The target is bacilliredoxin SAR1441, a protein from Staphylococcus aureus. Its binding site is a mostly helical surface that mixes nonpolar patches with polar and charged side chains.

Target sequence: MNAYDAYMKEIAQQMRGELTQNGFTSLETSEEVSEYMNQVNADDTTFVVINSTCGCAAGLARPAAVAVATQNEHRPTNTVTVFAGQDKEATATMREFIQQVPSSPSYALFKGRDLVYFMPREFIEGRDINDIAMDLKDAFDENCK

The starting minibinder, 63 residues long: MERFLEELLRFLREARERVSEAFEEMRRSGEVSREAWKAYITIYAIISMGISSVQQELIALRR

All structures and effects on binding here are computational predictions, not measurements.

The binder's second helix supplies most of the starting interface, running from the target's Met134 and Asp138, past Ala67, to Gln14 and Tyr7. Its first helix meets the target's Gln71. Each trial alters the template, meaning the best design so far.

What happens with Met49Arg and Ala60Met, both in the second helix? Predicted affinity falls. Arg49 lies against the target's Ala58 instead of Gly59, while Met60 touches the target's Tyr7 as alanine did. Farther away, binder Arg34 loses its salt bridge to the target's Asp138, which may contribute. The template stays.

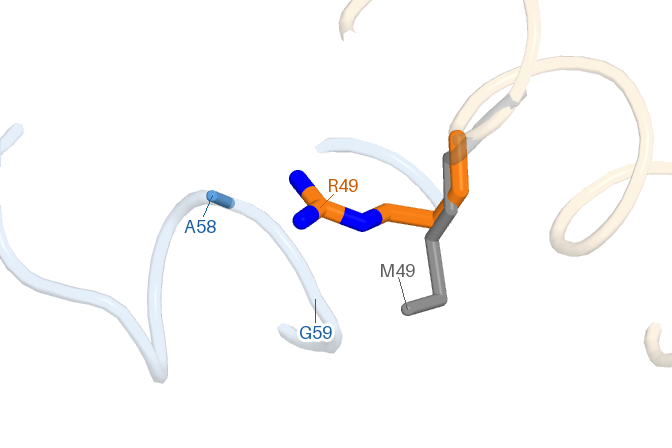
Met49Arg beside target Ala58 and Gly59, with the old side chain gray, the new one orange and target residues blue. Each close-up shows one of several predicted models, with close polar atoms joined by dashes; the text goes by what most predictions agree on, which may be fewer bonds.

How does the binder fare with Arg27Asn in the first helix, Tyr44Ile in the second and Arg63Met at the tail? The set is predicted to weaken binding. Asn27 keeps only the backbone hydrogen bond to the target's Gln71. Tyr44 covered the target's Val66 and Ala67, whereas the shorter isoleucine just grazes Ala67. Met63 spreads onto the target's Ala6 and Glu10, but all three substitutions are dropped.

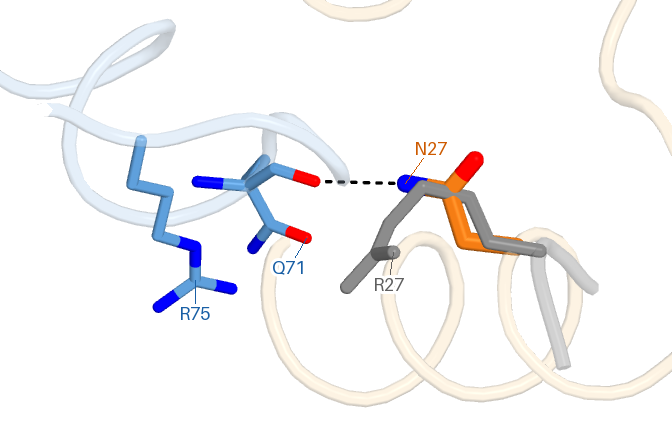
Arg27Asn with target Gln71 and Arg75.

What if Arg27Asn comes with Trp37Tyr and Lys38Arg, early in the second helix? Predicted affinity rises, and this becomes the template. Tyr37 hydrogen-bonds to the target's Asn72 and retains tryptophan's packing against Met134 and Lys137. Arg38 adds a hydrogen bond to the target's Asn130 and a salt bridge to Asp131, a pairing that suits its broad, positive tip. Asn27 makes no lasting contact, but removes a positive charge near the target's Arg75. Any of these could help.

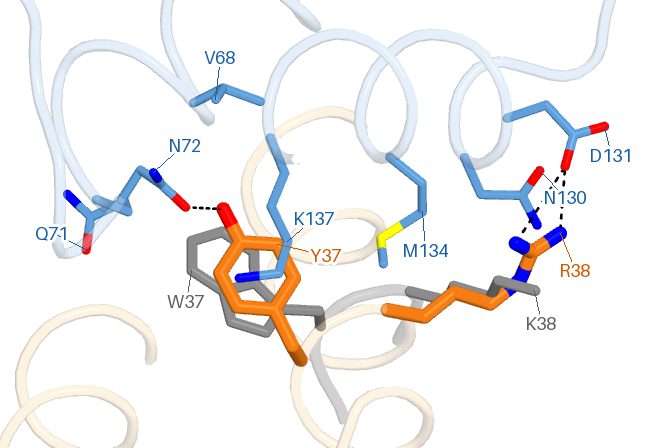
Trp37Tyr and Lys38Arg among target Asn72, Asn130, Asp131, Met134 and Lys137.

What follows from Ser20Leu in the first helix with Ala45Phe and Gln56Tyr in the second? Binding is predicted to weaken, so none is kept. Phe45 reaches the target's Leu60, but Leu20 gives up a hydrogen bond to the target's Gln71, and Tyr56 gives up one to its Gln14. Added bulk may be poor compensation for taking polar partners from these glutamines.

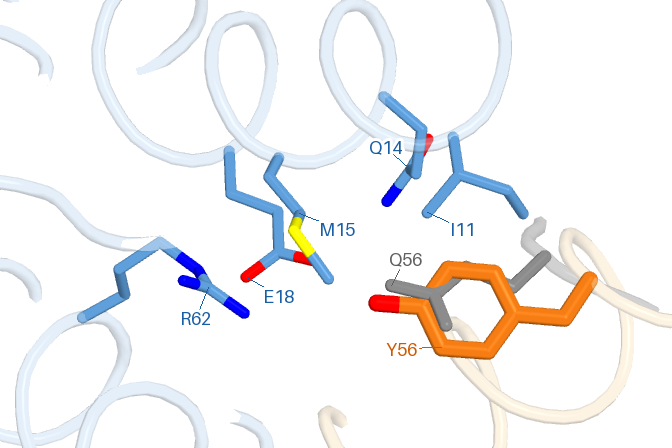
Gln56Tyr near target Ile11, Gln14 and Glu18.

Where do Arg13Gln in the first helix and Tyr44Phe and Met49Ala in the second lead? Predicted affinity is about the same, and the template stands. Position 13 has no stable contact either way. Phe44 loses the hydrogen bond to the target's Gln71 but still rests against it and Ala67. Ala49 leaves the target's Gly59 while staying on Pro63. Neither the hydroxyl nor the long methionine appears essential.

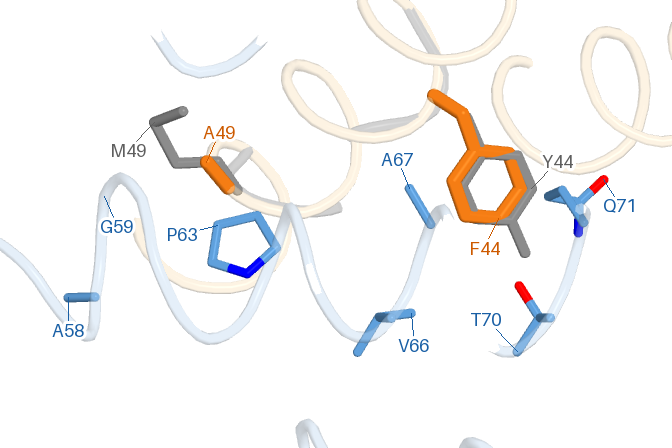
Tyr44Phe and Met49Ala with target Gly59, Pro63, Ala67 and Gln71.

What do Tyr37Ile and Ser48Arg do in the second helix? Predicted affinity falls sharply, and the pair is discarded. In the template, Tyr37 engages the target's Asn72, Met134 and Lys137, while Ser48 skims its Pro63 and Val66. The variant cannot be placed reliably, so its contacts offer no explanation. Losing the ring and pushing a long, charged side chain toward a nonpolar patch are both plausible causes.

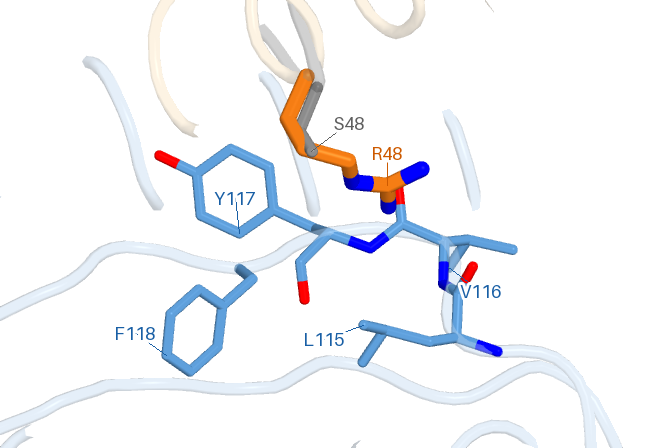
Ser48Arg, with the old binder laid onto the new pose, near target Leu115, Val116, Tyr117 and Phe118.

How about Met49Tyr and Ala60Val, farther along that helix? Predicted binding holds steady. Tyr49 adds the target's Ala58 to methionine's contacts with Gly59 and Pro63, and Val60 meets the target's Tyr7 just as alanine did. Extra bulk here seems to bring little, and neither substitution is adopted.

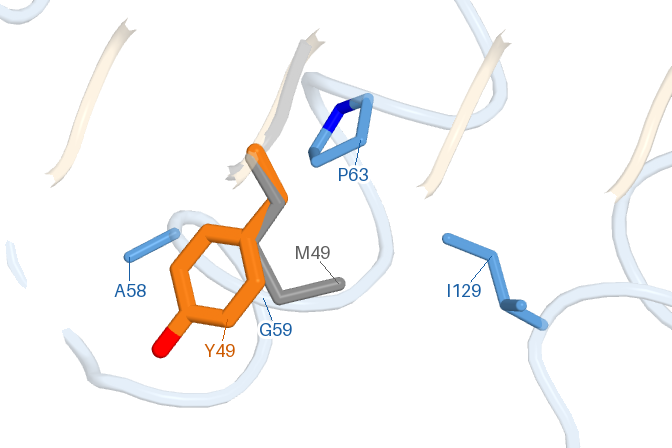
Met49Tyr beside target Ala58, Gly59 and Pro63.

What is the effect of Ser52Gly and Gln56Arg, one helical turn apart? The pair is predicted to strengthen binding, and both enter the template. Gly52 surrenders serine's hydrogen bond to the target's Glu18. Arg56 forms a salt bridge with that glutamate while preserving the contacts with the target's Ile11 and Gln14, hydrogen bond included. The charge pairing may outweigh repulsion from the target's nearby Arg62, and glycine may make room, though neither substitution is tested alone.

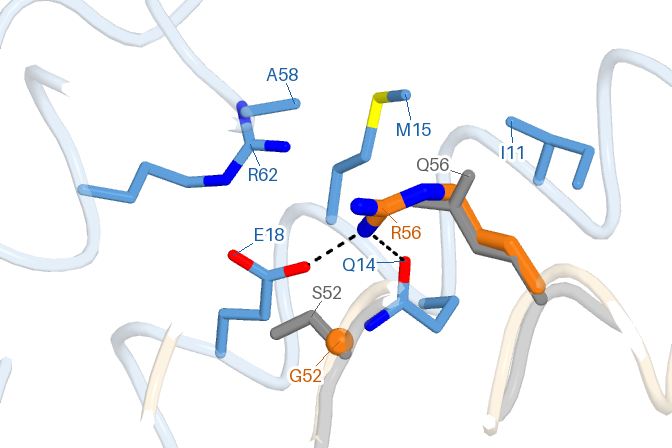
Gln56Arg and Ser52Gly with target Ile11, Gln14, Glu18 and Arg62.

What comes of Ile41Tyr and Tyr44Leu, near the middle of the second helix? Predicted affinity drops, leaving the template as it was. Tyr41 hydrogen-bonds to the target's Asn72, but binder Tyr37 loses its own bond to that residue. Leu44 retains the target's Ala67, yet neither new side chain holds Gln71 as both old ones did. The new bonds seem to come at the expense of an existing network.

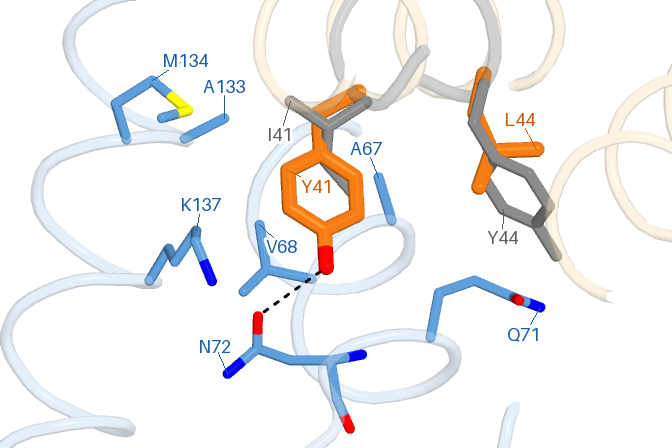
Ile41Tyr and Tyr44Leu among target Ala67, Val68, Gln71 and Asn72.

And if Tyr44Phe and Met49Ala are joined by Ser48Thr? Predicted affinity hardly moves, and the template is retained. Again the hydrogen bond to the target's Gln71 and the contact with its Gly59 disappear. Thr48, one methyl group larger than serine, touches the target's Val66 as well as Pro63, so modest growth appears tolerable here.

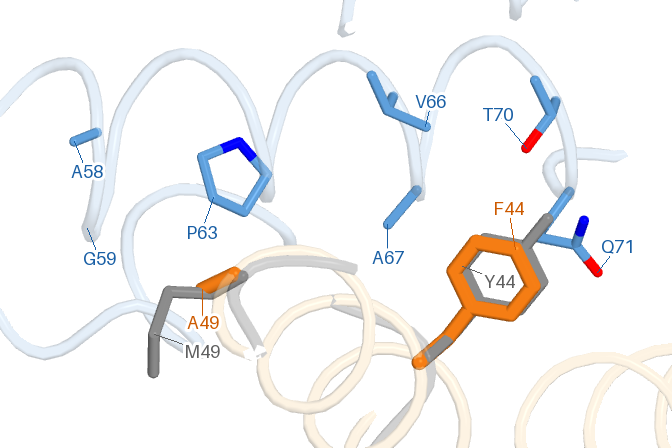
Tyr44Phe and Met49Ala facing target Gly59, Pro63, Val66, Ala67 and Gln71.

How do Phe23Leu in the first helix, Tyr37Phe in the second and Arg63His at the tail play out? Predicted affinity rises, and all three carry forward. Leu23 reaches the target's Gln71, where phenylalanine had no consistent contact. Phe37 cannot hydrogen-bond to the target's Asn72 but nestles against it, Met134 and Lys137. His63 stays on the target's Tyr7, adding Ala6 and a hydrogen bond to Glu10. Binder Asn27 also bonds to the backbone of the target's Gln71, so the gain may be shared across the interface.

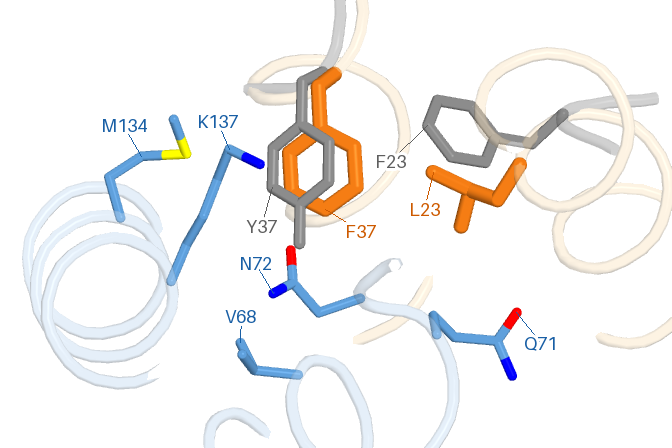
Tyr37Phe and Phe23Leu with target Gln71, Asn72, Met134 and Lys137.

What happens when Phe37Tyr accompanies Ile59Arg and Ala60Glu, two substitutions at the second helix's end? They are predicted to weaken binding greatly and are set aside. Arg59 gains a salt bridge to the target's Glu10 and Glu60 a hydrogen bond to its Tyr7, but isoleucine's packing against that ring is gone. Tyr37 now only brushes the target. Since tyrosine served there in earlier templates, the new charges are likelier culprits, perhaps by shifting the whole helix.

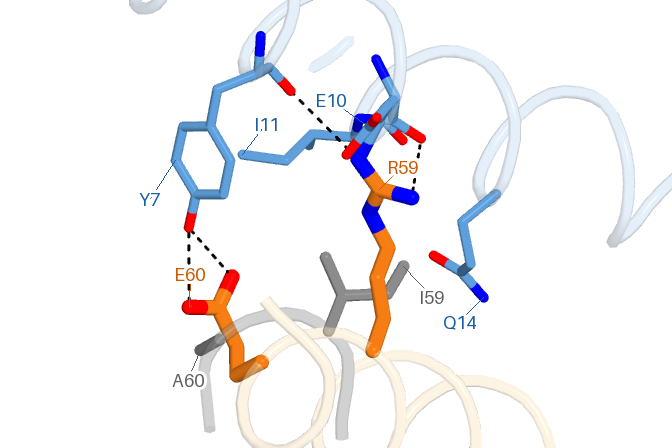
Ile59Arg and Ala60Glu beside target Tyr7, Glu10, Ile11 and Gln14.

What about Ile41Leu with Ser48Thr and Met49Ala? Predicted binding is essentially unchanged, so the template remains. Leu41 keeps the target's Ala67 and Val68 and trades Gln71 for Ala133, while Thr48 and Ala49 both sit against the target's Pro63. A similarly sized aliphatic side chain seems an adequate replacement at position 41.

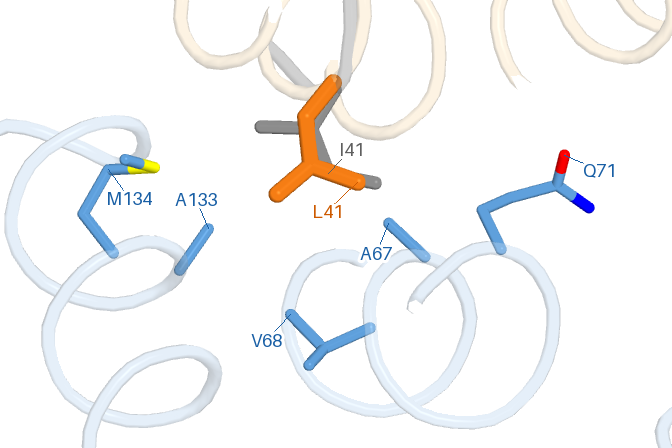
Ile41Leu among target Ala67, Val68, Gln71 and Ala133.

How does the design respond to Phe37Asn, Tyr44Asn and Arg56Phe along the second helix? Predicted affinity falls steeply, and none is retained. No dependable bound arrangement emerges, so the reason is uncertain. The substitutions remove the rings that lay against the target's Met134 and Ala67, along with the charge that paired with its Glu18.

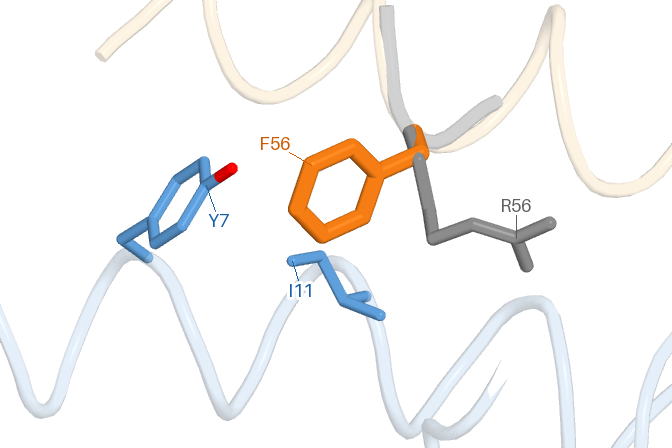
Arg56Phe, with the old binder laid onto the new pose, near target Tyr7 and Ile11.

What results from Ser20Gln in the first helix, Phe37Gln in the second and His63Phe at the tail? Binding is predicted to weaken slightly, and the template stays. Gln20 and Phe63 still touch the target's Gln71 and Glu10, respectively, but without the earlier hydrogen bonds. Gln37 loses the ring's contacts. Binder Arg38 and Ile41 pick up the target's Lys137 and Met134, which may cushion the loss.

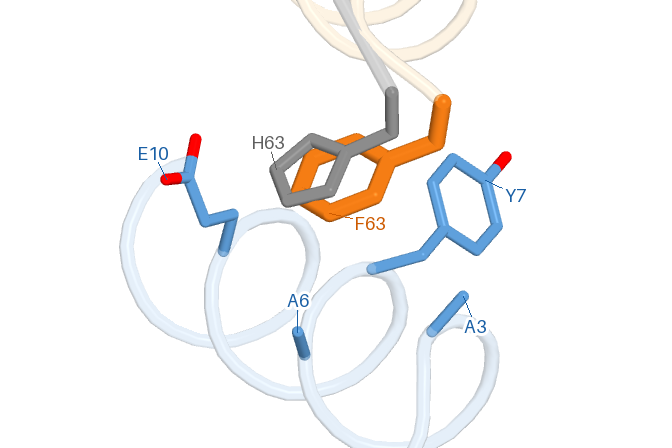
His63Phe with target Ala3, Ala6, Tyr7 and Glu10.

The best design overall carries Phe23Leu, Arg27Asn, Trp37Phe, Lys38Arg, Ser52Gly, Gln56Arg and Arg63His. Its predicted binding is far stronger than the starting design's, and its interface is modelled with confidence.

Its sequence: MERFLEELLRFLREARERVSEALEEMNRSGEVSREAFRAYITIYAIISMGIGSVQRELIALRH

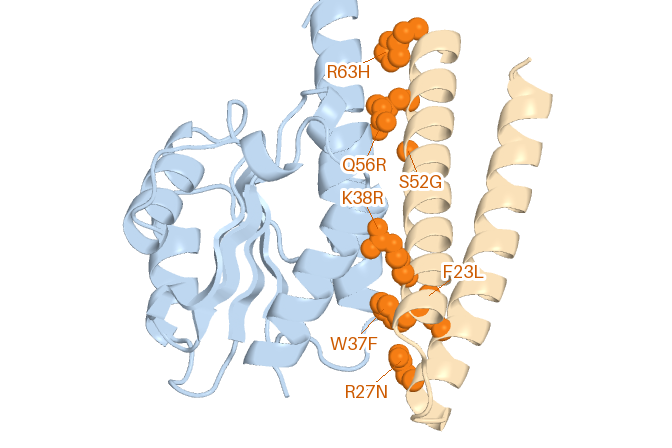
The whole final complex, with the target pale blue, the binder pale orange and side chains that differ from the start as orange spheres.

Against this target, the predictions favor a helix with a nonpolar face and well-placed charges. They prefer aromatic rings at binder position 37, against the target's Asn72, Met134 and Lys137, and at 44, against its Ala67 and Gln71. Neither ring seems to need a hydroxyl. Isoleucine or leucine suits position 41, serine or threonine suits 48, and isoleucine suits 59 beside the target's Tyr7 and Ile11. Position 49 accepts alanine, methionine or tyrosine.

Around that face, the favored design has arginines at 34, 38 and 56, pairing with the target's Asp138, Asp131 and Glu18, and glycine at 52. Binder Ser20 and Asn27 hydrogen-bond to the target's Gln71, and binder His63 to its Glu10. Because substitutions come in groups, the cautions are inferences, but the predictions lean against charges at 48, 49, 59 and 60, losing the rings at 37 and 44, and trading the polar contacts at 20 and 56 for bulk.